# Mutations in a minibinder against tail completion protein gp17

The target is the tail completion protein gp17 from Priestia, or possibly one domain of it. The binder is a 94-residue protein of helices and strands.

Target sequence: MNIYDLLDELLDQTNVEHDAIRLYVPDGEESPETYITYARYDENGVLQVDDVEKRTAIYVQVDVWSKKSPFKLAEQVKSILKENGFNRRSVGDTYEHDTRLFRVYQRFYYAYNN

Starting binder sequence: SEKEKMRKAVEEAAKVLAKEKGKADQNLPPRPYGKNPKSKYALMADVFKSGDKIIFQFTLFEREGGKWREVALAASDDLEEARKAILKAVEKLN

In silico complex, binder last:
């Protein structure tokens, strides 16, 4: 299973731009008003170079970024993912001063059998 | 070369993560390197708290079909260990 393909497919339901890489916009250029990023992370800190070992649980972070308010979209993301087998482990929000974007970060895990 | 760009990105990212270690519990966003839409590869770097550990993580991506796909992930509570592991993945790129 490719968790990035699954997230990409599910997040299409938001009709909001999404990708694995957070946009870094140089000074003087505009970011999208709102966008979503997602990334896998290894909460245990076990060294991995490739996704060559099968895991029973995959941990992901899904961030909603917005110039104004990310909260409604973040709730939509939560609902979509929970309906599709993800379990939310944590949520938080912050304002990133470098890019002047509000951010809601949500961490989920997804478990499956081989 | 693209590989050389990724080597430089790893070294720069490692320096940033060393500085951000004291802020691991602030949930700072991962930083991207190699953000050019025409780049073949990109690197994300992150430092975060997991339980009582601070984890340093590098994720290497390849651009495929207009999307970014993970090709390697290295995570460790030892920054040098994570850096060395992701550099091995960078050496396999092409």
């Amino acid at each position: 299973m490719n968790i990035y393909d699954l997230l990409d497919e599910l997040l299409d339901q938001t009709n909001v731009e999404h990708d694995a890489i957070r946009l870094y916009v140089p000074d003087g250029e505009e970011s999208p008003e709102t966008y979503i990023t997602y990334a896998r992370y290894d909460e245990n800190g076990v060294l991995q170079v490739d996704d060559v070992e099968k895991r029973t649980a995959i941990y992901v972070q899904v961030d909603v970024w917005s110039k104004k308010s990310p909260f409604k979209l973040a709730e939509q993301v939560k609902s979509i993912l929970k309906e599709n087998g993800f379990n939310r482990r944590s949520v938080g929000d912050t304002y990133e001063h470098d890019t002047r974007l509000f951010r809601v970060y949500q961490r989920f895990y997804y478990a499956y059998n081989n | 070369s693209e590989k050389e760009k990724m080597r430089k990105a790893v070294e720069e990212a490692a320096k940033v993560l060393a500085k951000e270690k004291g802020k691991a519990d602030q949930n700072l966003p991962p930083r991207p390197y190699g953000k050019n839409p025409k780049s073949k590869y990109a690197l994300m770097a992150d430092v975060f708290k997991s339980g009582d550990k601070i984890i340093f993580q590098f994720t290497l991506f390849e651009r495929e079909g207009g999307k970014w796909r993970e090709v390697a992930l290295a995570a460790s509570d030892d920054l040098e260990e994570a850096r060395k592991a992701i550099l091995k993945a960078v050496e396999k790129l092409n």

The site on the target includes a helix bearing Y4, D5 and D8, a loop containing D19, I21 and Y24, and a strand that runs through R40 into a loop from Y41 to L47. Further strands contribute W65, E96, R103, Y105 and R107.

All structures and changes in binding described here are computed, and none has been confirmed by measurement. Each candidate is made from, and compared with, the parent sequence, meaning the best design up to that point. Mutations always refer to the binder.

## K53R+R69L

K53R+R69L is predicted to leave the binder's hold on the target much looser. In the parent sequence, K53 only grazes target N44, while R69 forms a salt bridge with target D5. Leucine cannot pair with a carboxylate, so the lost bridge is a plausible cause. However, the candidate cannot be placed reliably on the target, and the two mutations cannot be separated.

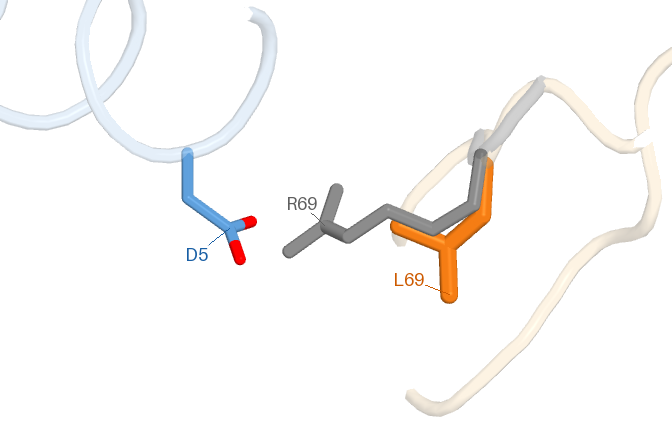
R69L beside target D5, with the variant laid onto the earlier pose; in the close-ups, the old side chain is gray, the new one orange and target residues blue. Dashes in these pictures mark polar contacts in a single prediction; the discussion ignores those that don't recur across predictions.

## E70N+L73Y

The computed verdict on E70N+L73Y is an impaired binder. Binder E70 lies against target Y4, hydrogen-bonds to it and forms a salt bridge with target R40, against which binder L73 also rests. Asparagine is shorter than glutamate and uncharged, and tyrosine is bulkier than leucine. Either could disturb this cluster, but the new pose is too uncertain to show how.

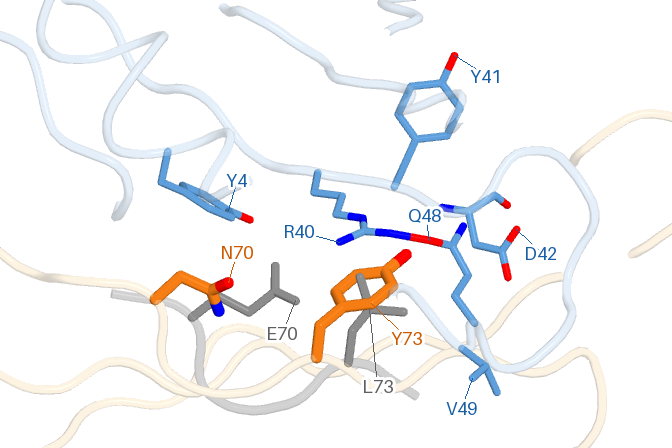
L73Y and E70N among target Y4, R40, Y41 and D42.

## M44G+L73E

Predicted affinity falls sharply after M44G+L73E. Glycine removes the side chain with which binder M44 meets target I21, and it tends to destabilize strands. Glutamate replaces the nonpolar contact of L73 with a charge, which might complement target R40 but could also repel target D42. No dependable pose emerges to test these ideas.

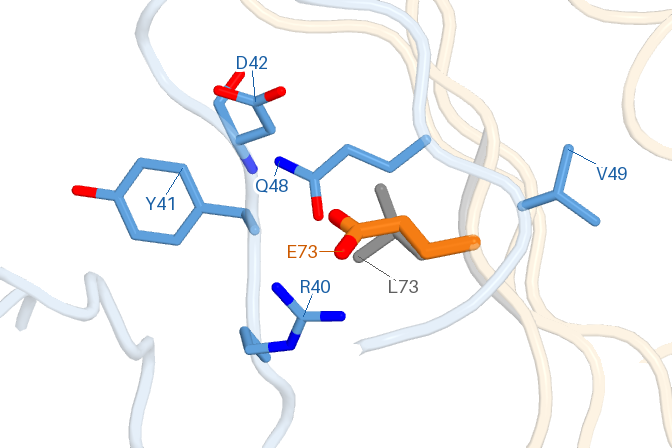
L73E near target R40, Y41 and D42, with the variant laid onto the earlier pose.

## W68L

W68L alone greatly loosens the predicted hold on the target. The broad indole ring of binder W68 rests on target I21, and with leucine in its place the model finds no convincing arrangement for the complex. Both residues are hydrophobic, which suggests that the size and shape of the ring matter as well.

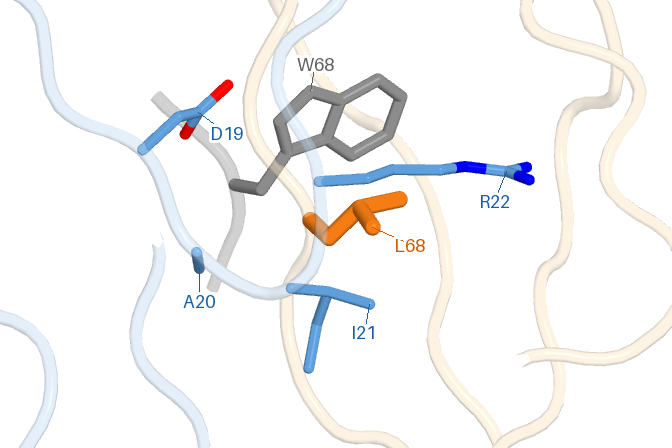
W68L beside target D19, A20, I21 and R22.

## N27E+L73Y

The N27E+L73Y candidate is judged an impaired binder in the model. Binder N27 hydrogen-bonds through its backbone to target R103 and lies against target Y105, whereas E27 merely brushes target Y105 and R107. Y73 keeps the contact with target R40, reaches Y41 and D42, and hydrogen-bonds to the D42 backbone. These additions bring no net benefit, perhaps because the loop at binder position 27 loses its attachment.

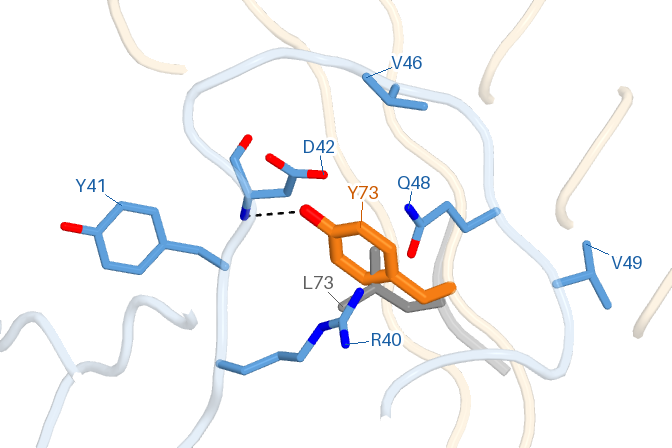
L73Y against target R40, Y41 and D42.

## N27G+D46M

After N27G+D46M, computed affinity is greatly improved. G27 gives up the contact with target Y105 but retains the backbone hydrogen bond to R103. Binder D46 hardly reaches target R107, while M46 settles against target Y41, and binder S50 gains a hydrogen bond to target E43.

A flexible, nonpolar methionine probably suits an aromatic ring better than aspartate, which is costly to shield from water. Glycine may also ease the loop, and the credit cannot be divided. Both mutations enter the parent sequence.

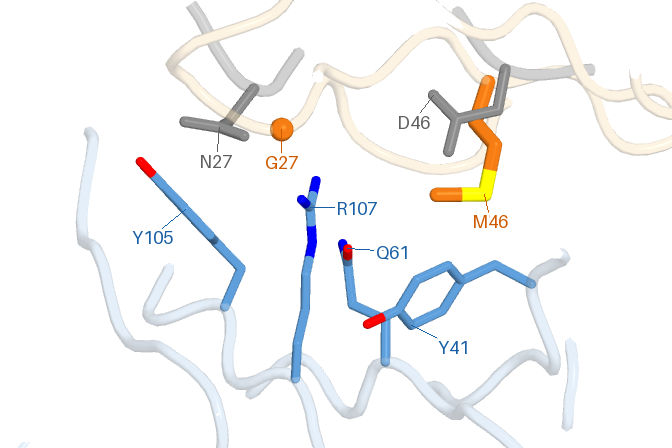
N27G and D46M with target Y41, Q61, Y105 and R107.

## R69Y+E70H

R69Y+E70H leaves the modelled grip far looser. Binder R69 now bridges to both D5 and D8 of the target, but Y69 only skims target N2 and D5. H70 stays against target Y4 while losing the hydrogen bond to it and the salt bridge to R40.

The neighboring binder residues K67 and W68 lose hydrogen bonds to target H18 and D19, and binder R31 comes close to the like charge of target R22. Aromatic rings appear to be poor substitutes for this pair of complementary charges.

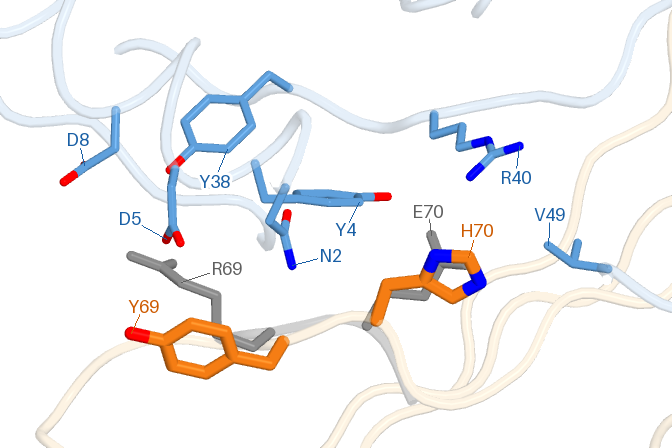
E70H and R69Y facing target Y4, D5, D8 and R40.

## E20D+V71A

The predicted verdict on E20D+V71A is an improved binder. Neither position, 20 in the first helix or 71 in the fourth strand, touches the target consistently before or after. Elsewhere, binder K67 gains contact with target D19, and binder M44 loses contact with target I21. The smaller side chains may adjust how the binder sits, but the contacts do not explain the gain. Both mutations are carried forward.

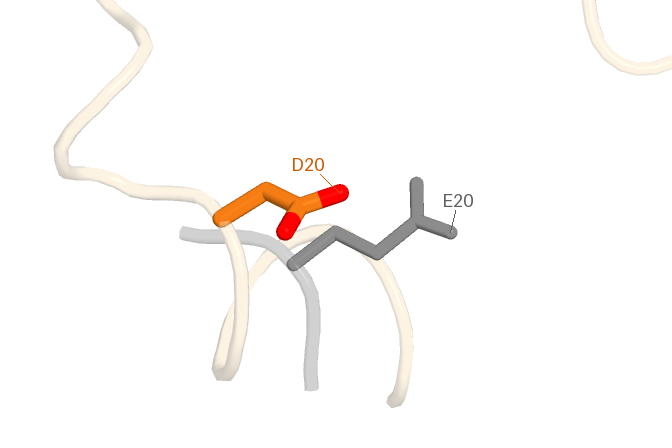
E20D, with no target residue close enough to be drawn.

## G27S+K53M

Expected affinity is essentially unchanged after G27S+K53M. In the current parent sequence, G27 only brushes target R103 and R107. S27 makes the backbone hydrogen bond to R103, adds a hydrogen bond to R107 and touches target Y105. M53 grazes target N44, where K53 has no lasting contact.

Binder P29 and I55 also pick up target E96 and N44, respectively. The new polar contacts may do little more than replace bonds to water, and the parent sequence stays.

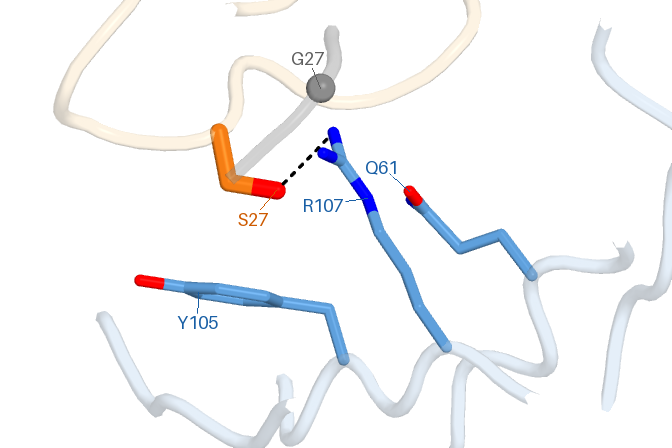
G27S near target Q61, Y105 and R107.

## Q57N

Q57N leaves the predicted hold about as it was. Binder Q57 hydrogen-bonds to the backbone of target R40 and D42 and lies against Y41. The shorter asparagine keeps the D42 bond and the Y41 contact but loses the bond to R40. Binder L73 gains contact with target Y41 as binder F48 loses target D42. Either amide seems adequate here, and glutamine is retained.

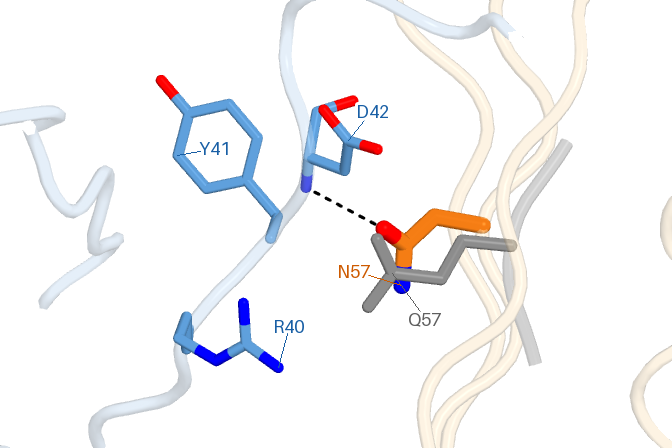
Q57N alongside target R40, Y41 and D42.

## K35A

The K35A candidate is an improved binder by prediction. Binder K35 lies against target Y24, whereas alanine makes only glancing contact with L23 and Y24. Binder P29 gains target E96, while binder F48 loses target D42 and binder R63 loses a salt bridge to target D19.

The contacts offer no clear reason for the gain. A long, flexible lysine may cost more to confine here than its contact repays. A35 joins the parent sequence.

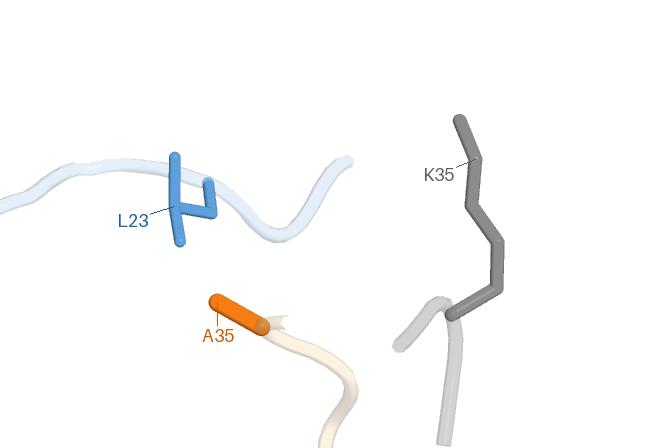
K35A near target L23, with the old binder laid onto the new pose.

## Y33F

Computed affinity after Y33F is about the same. The mutation removes a hydroxyl group from a ring in the first strand that has no persistent contact with the target in either form. Binder L28 gains a backbone hydrogen bond to target R103, and binder S50 settles against target E43, without evident benefit. Tyrosine is kept.

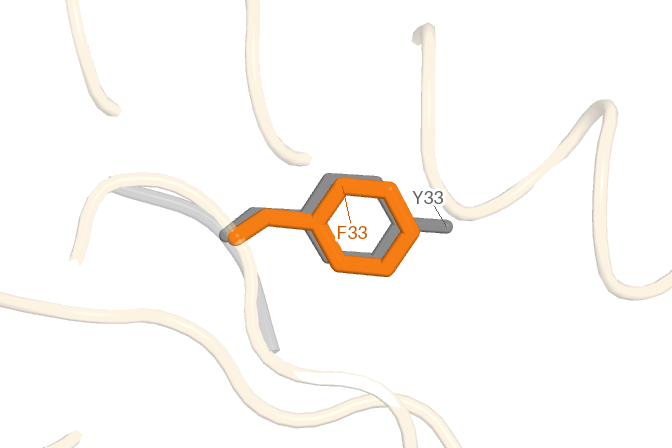
Y33F, with no target residue within drawing range.

## K15A+Y33F

K15A+Y33F leaves the modelled hold much as before. Position 15, in the first helix, stays clear of the target as either lysine or alanine, as does the ring at 33. Since Y33F alone is neutral, the lysine charge also seems dispensable. Neither mutation is adopted.

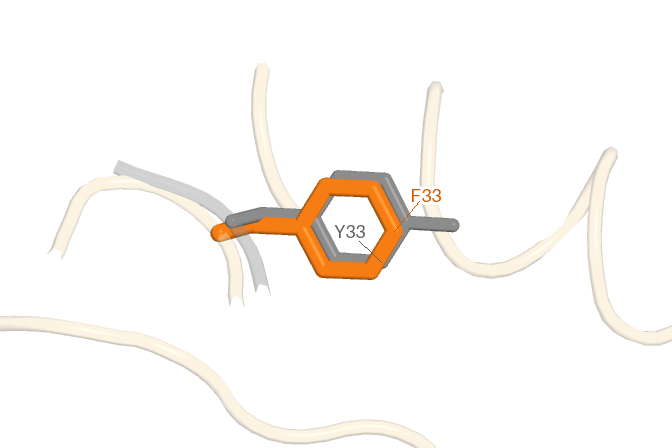
Y33F in the K15A+Y33F candidate, with no target residue near enough to show.

## L73A+A74E

For L73A+A74E, the computed verdict is an impaired binder. Alanine at 73 scarcely reaches target R40, against which leucine rests. Binder A74 lightly touches target L47, while E74 finds no steady partner, and binder S50 loses its hydrogen bond to the backbone of target E43. Reduced nonpolar contact and an unpaired charge could each contribute.

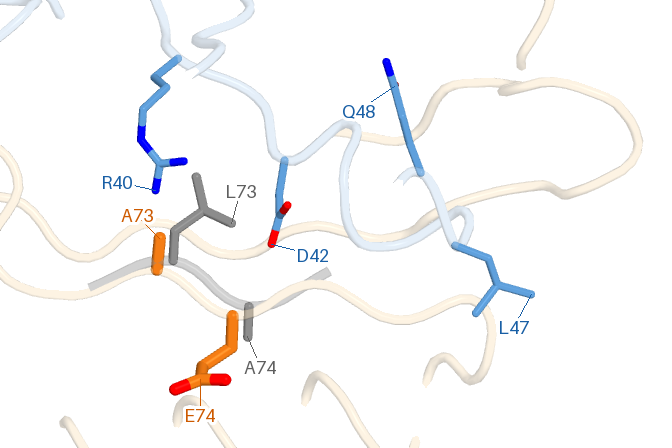
L73A and A74E near target R40, D42, L47 and Q48.

## M46N+E70P

Predicted affinity is reduced after M46N+E70P. The short, polar N46 largely withdraws from target Y41. P70 still touches target Y4, but lacks the hydrogen bond to it and the salt bridge to R40. Proline also has no backbone NH for strand pairing.

Binder R69 gains bonds to target D19 and Y38, and binder P32 meets target I21. These apparently fail to compensate for the losses.

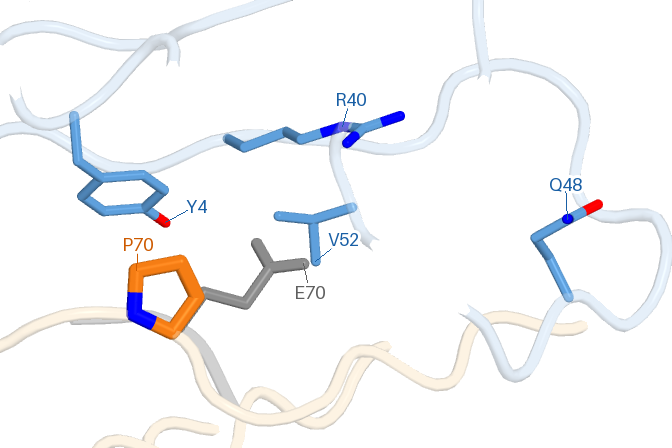
E70P with target Y4, R40, Q48 and V52.

## G27P+S50I

G27P+S50I is expected to loosen the hold on the target. P27 preserves the backbone hydrogen bond to target R103 and adds contact with Y105, and binder P32 again meets target I21. Binder S50 hydrogen-bonds to target E43, including its backbone, while isoleucine can only lean against that residue. The missing hydroxyl is the more visible loss, although a stiffer loop at 27 may also matter.

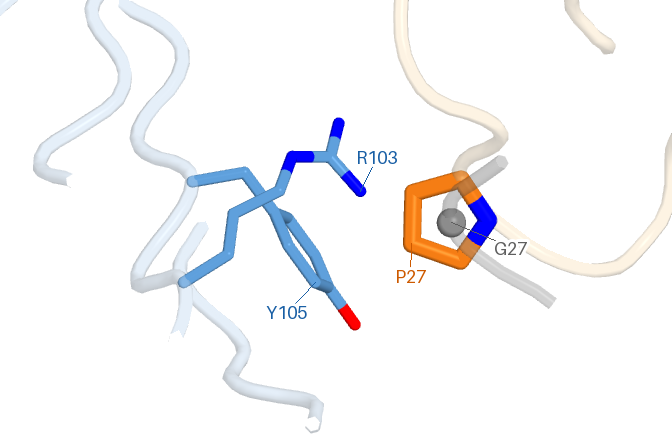
G27P beside target R103 and Y105.

## F48K+S50Y

The model rates F48K+S50Y an impaired binder. K48 still lies against target Y41, but offers a flexible, charged chain in place of an aromatic ring. Y50 also contacts target Y41, giving up the hydrogen bonds that serine makes to E43. Binder P32 gains target I21 here too. As with S50I, losing the small polar side chain accompanies weaker predicted binding, though neither candidate isolates it.

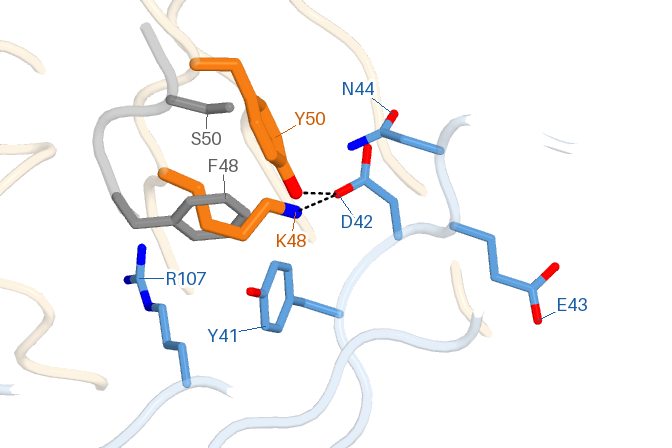
F48K and S50Y around target Y41, D42, E43, N44 and R107.

## D77P

Modelled affinity after D77P is roughly unchanged. Aspartate and proline alike only skim target G45 from a binder loop, and the added contact between binder P32 and target I21 brings no evident gain. This peripheral position seems to tolerate both the lost charge and the restricted backbone. Aspartate remains.

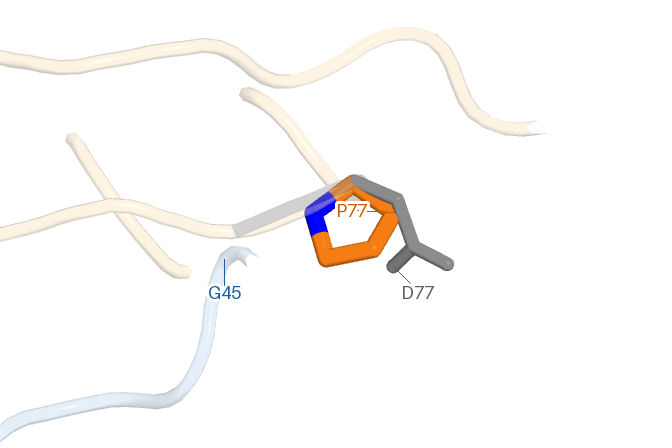
D77P next to target G45.

## The resulting design

The best design is the K35A candidate, which carries E20D+N27G+K35A+D46M+V71A. It is predicted to bind far better than the starting design, with a confidently modelled interface.

Final binder sequence: SEKEKMRKAVEEAAKVLAKDKGKADQGLPPRPYGANPKSKYALMAMVFKSGDKIIFQFTLFEREGGKWREAALAASDDLEEARKAILKAVEKLN

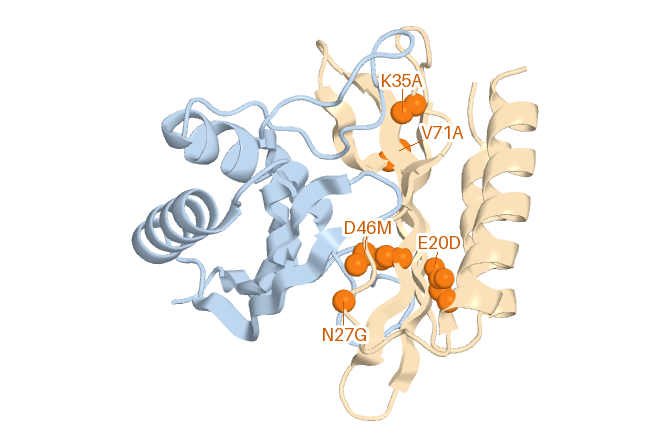
The whole final complex, with the target pale blue, the binder pale orange and side chains that differ from the start as orange spheres.

## What the target asks of a binder

The predictions favor complementary charges along the binder's fourth strand: K67 and R69 facing target D8 and D5, and E70 engaging target R40 and Y4. Around target I21 they favor hydrophobic bulk, supplied by binder M44, F61 and W68. The tryptophan is the one whose importance is shown by a single mutation.

At target Y41, the favored arrangement is nonpolar M46 and F48, with leucine at 73 against the adjacent R40. An amide at 57, glutamine or asparagine, bonds to the target backbone, and a small hydroxyl at 50 serves target E43. The binder loop meets target R103 through the backbone at 27, where glycine or serine is acceptable, while P29 rests on target W65, E96 and R103. Alanine is preferred to lysine at 35.

The predictions argue against shrinking W68, removing the charges at 69 and 70, or placing a large side chain at 50. No tested replacement of L73 is favored either, although, apart from W68, these warnings rest on paired mutations. Added contacts alone are an unreliable guide, since several candidates gain them with no rise in predicted affinity.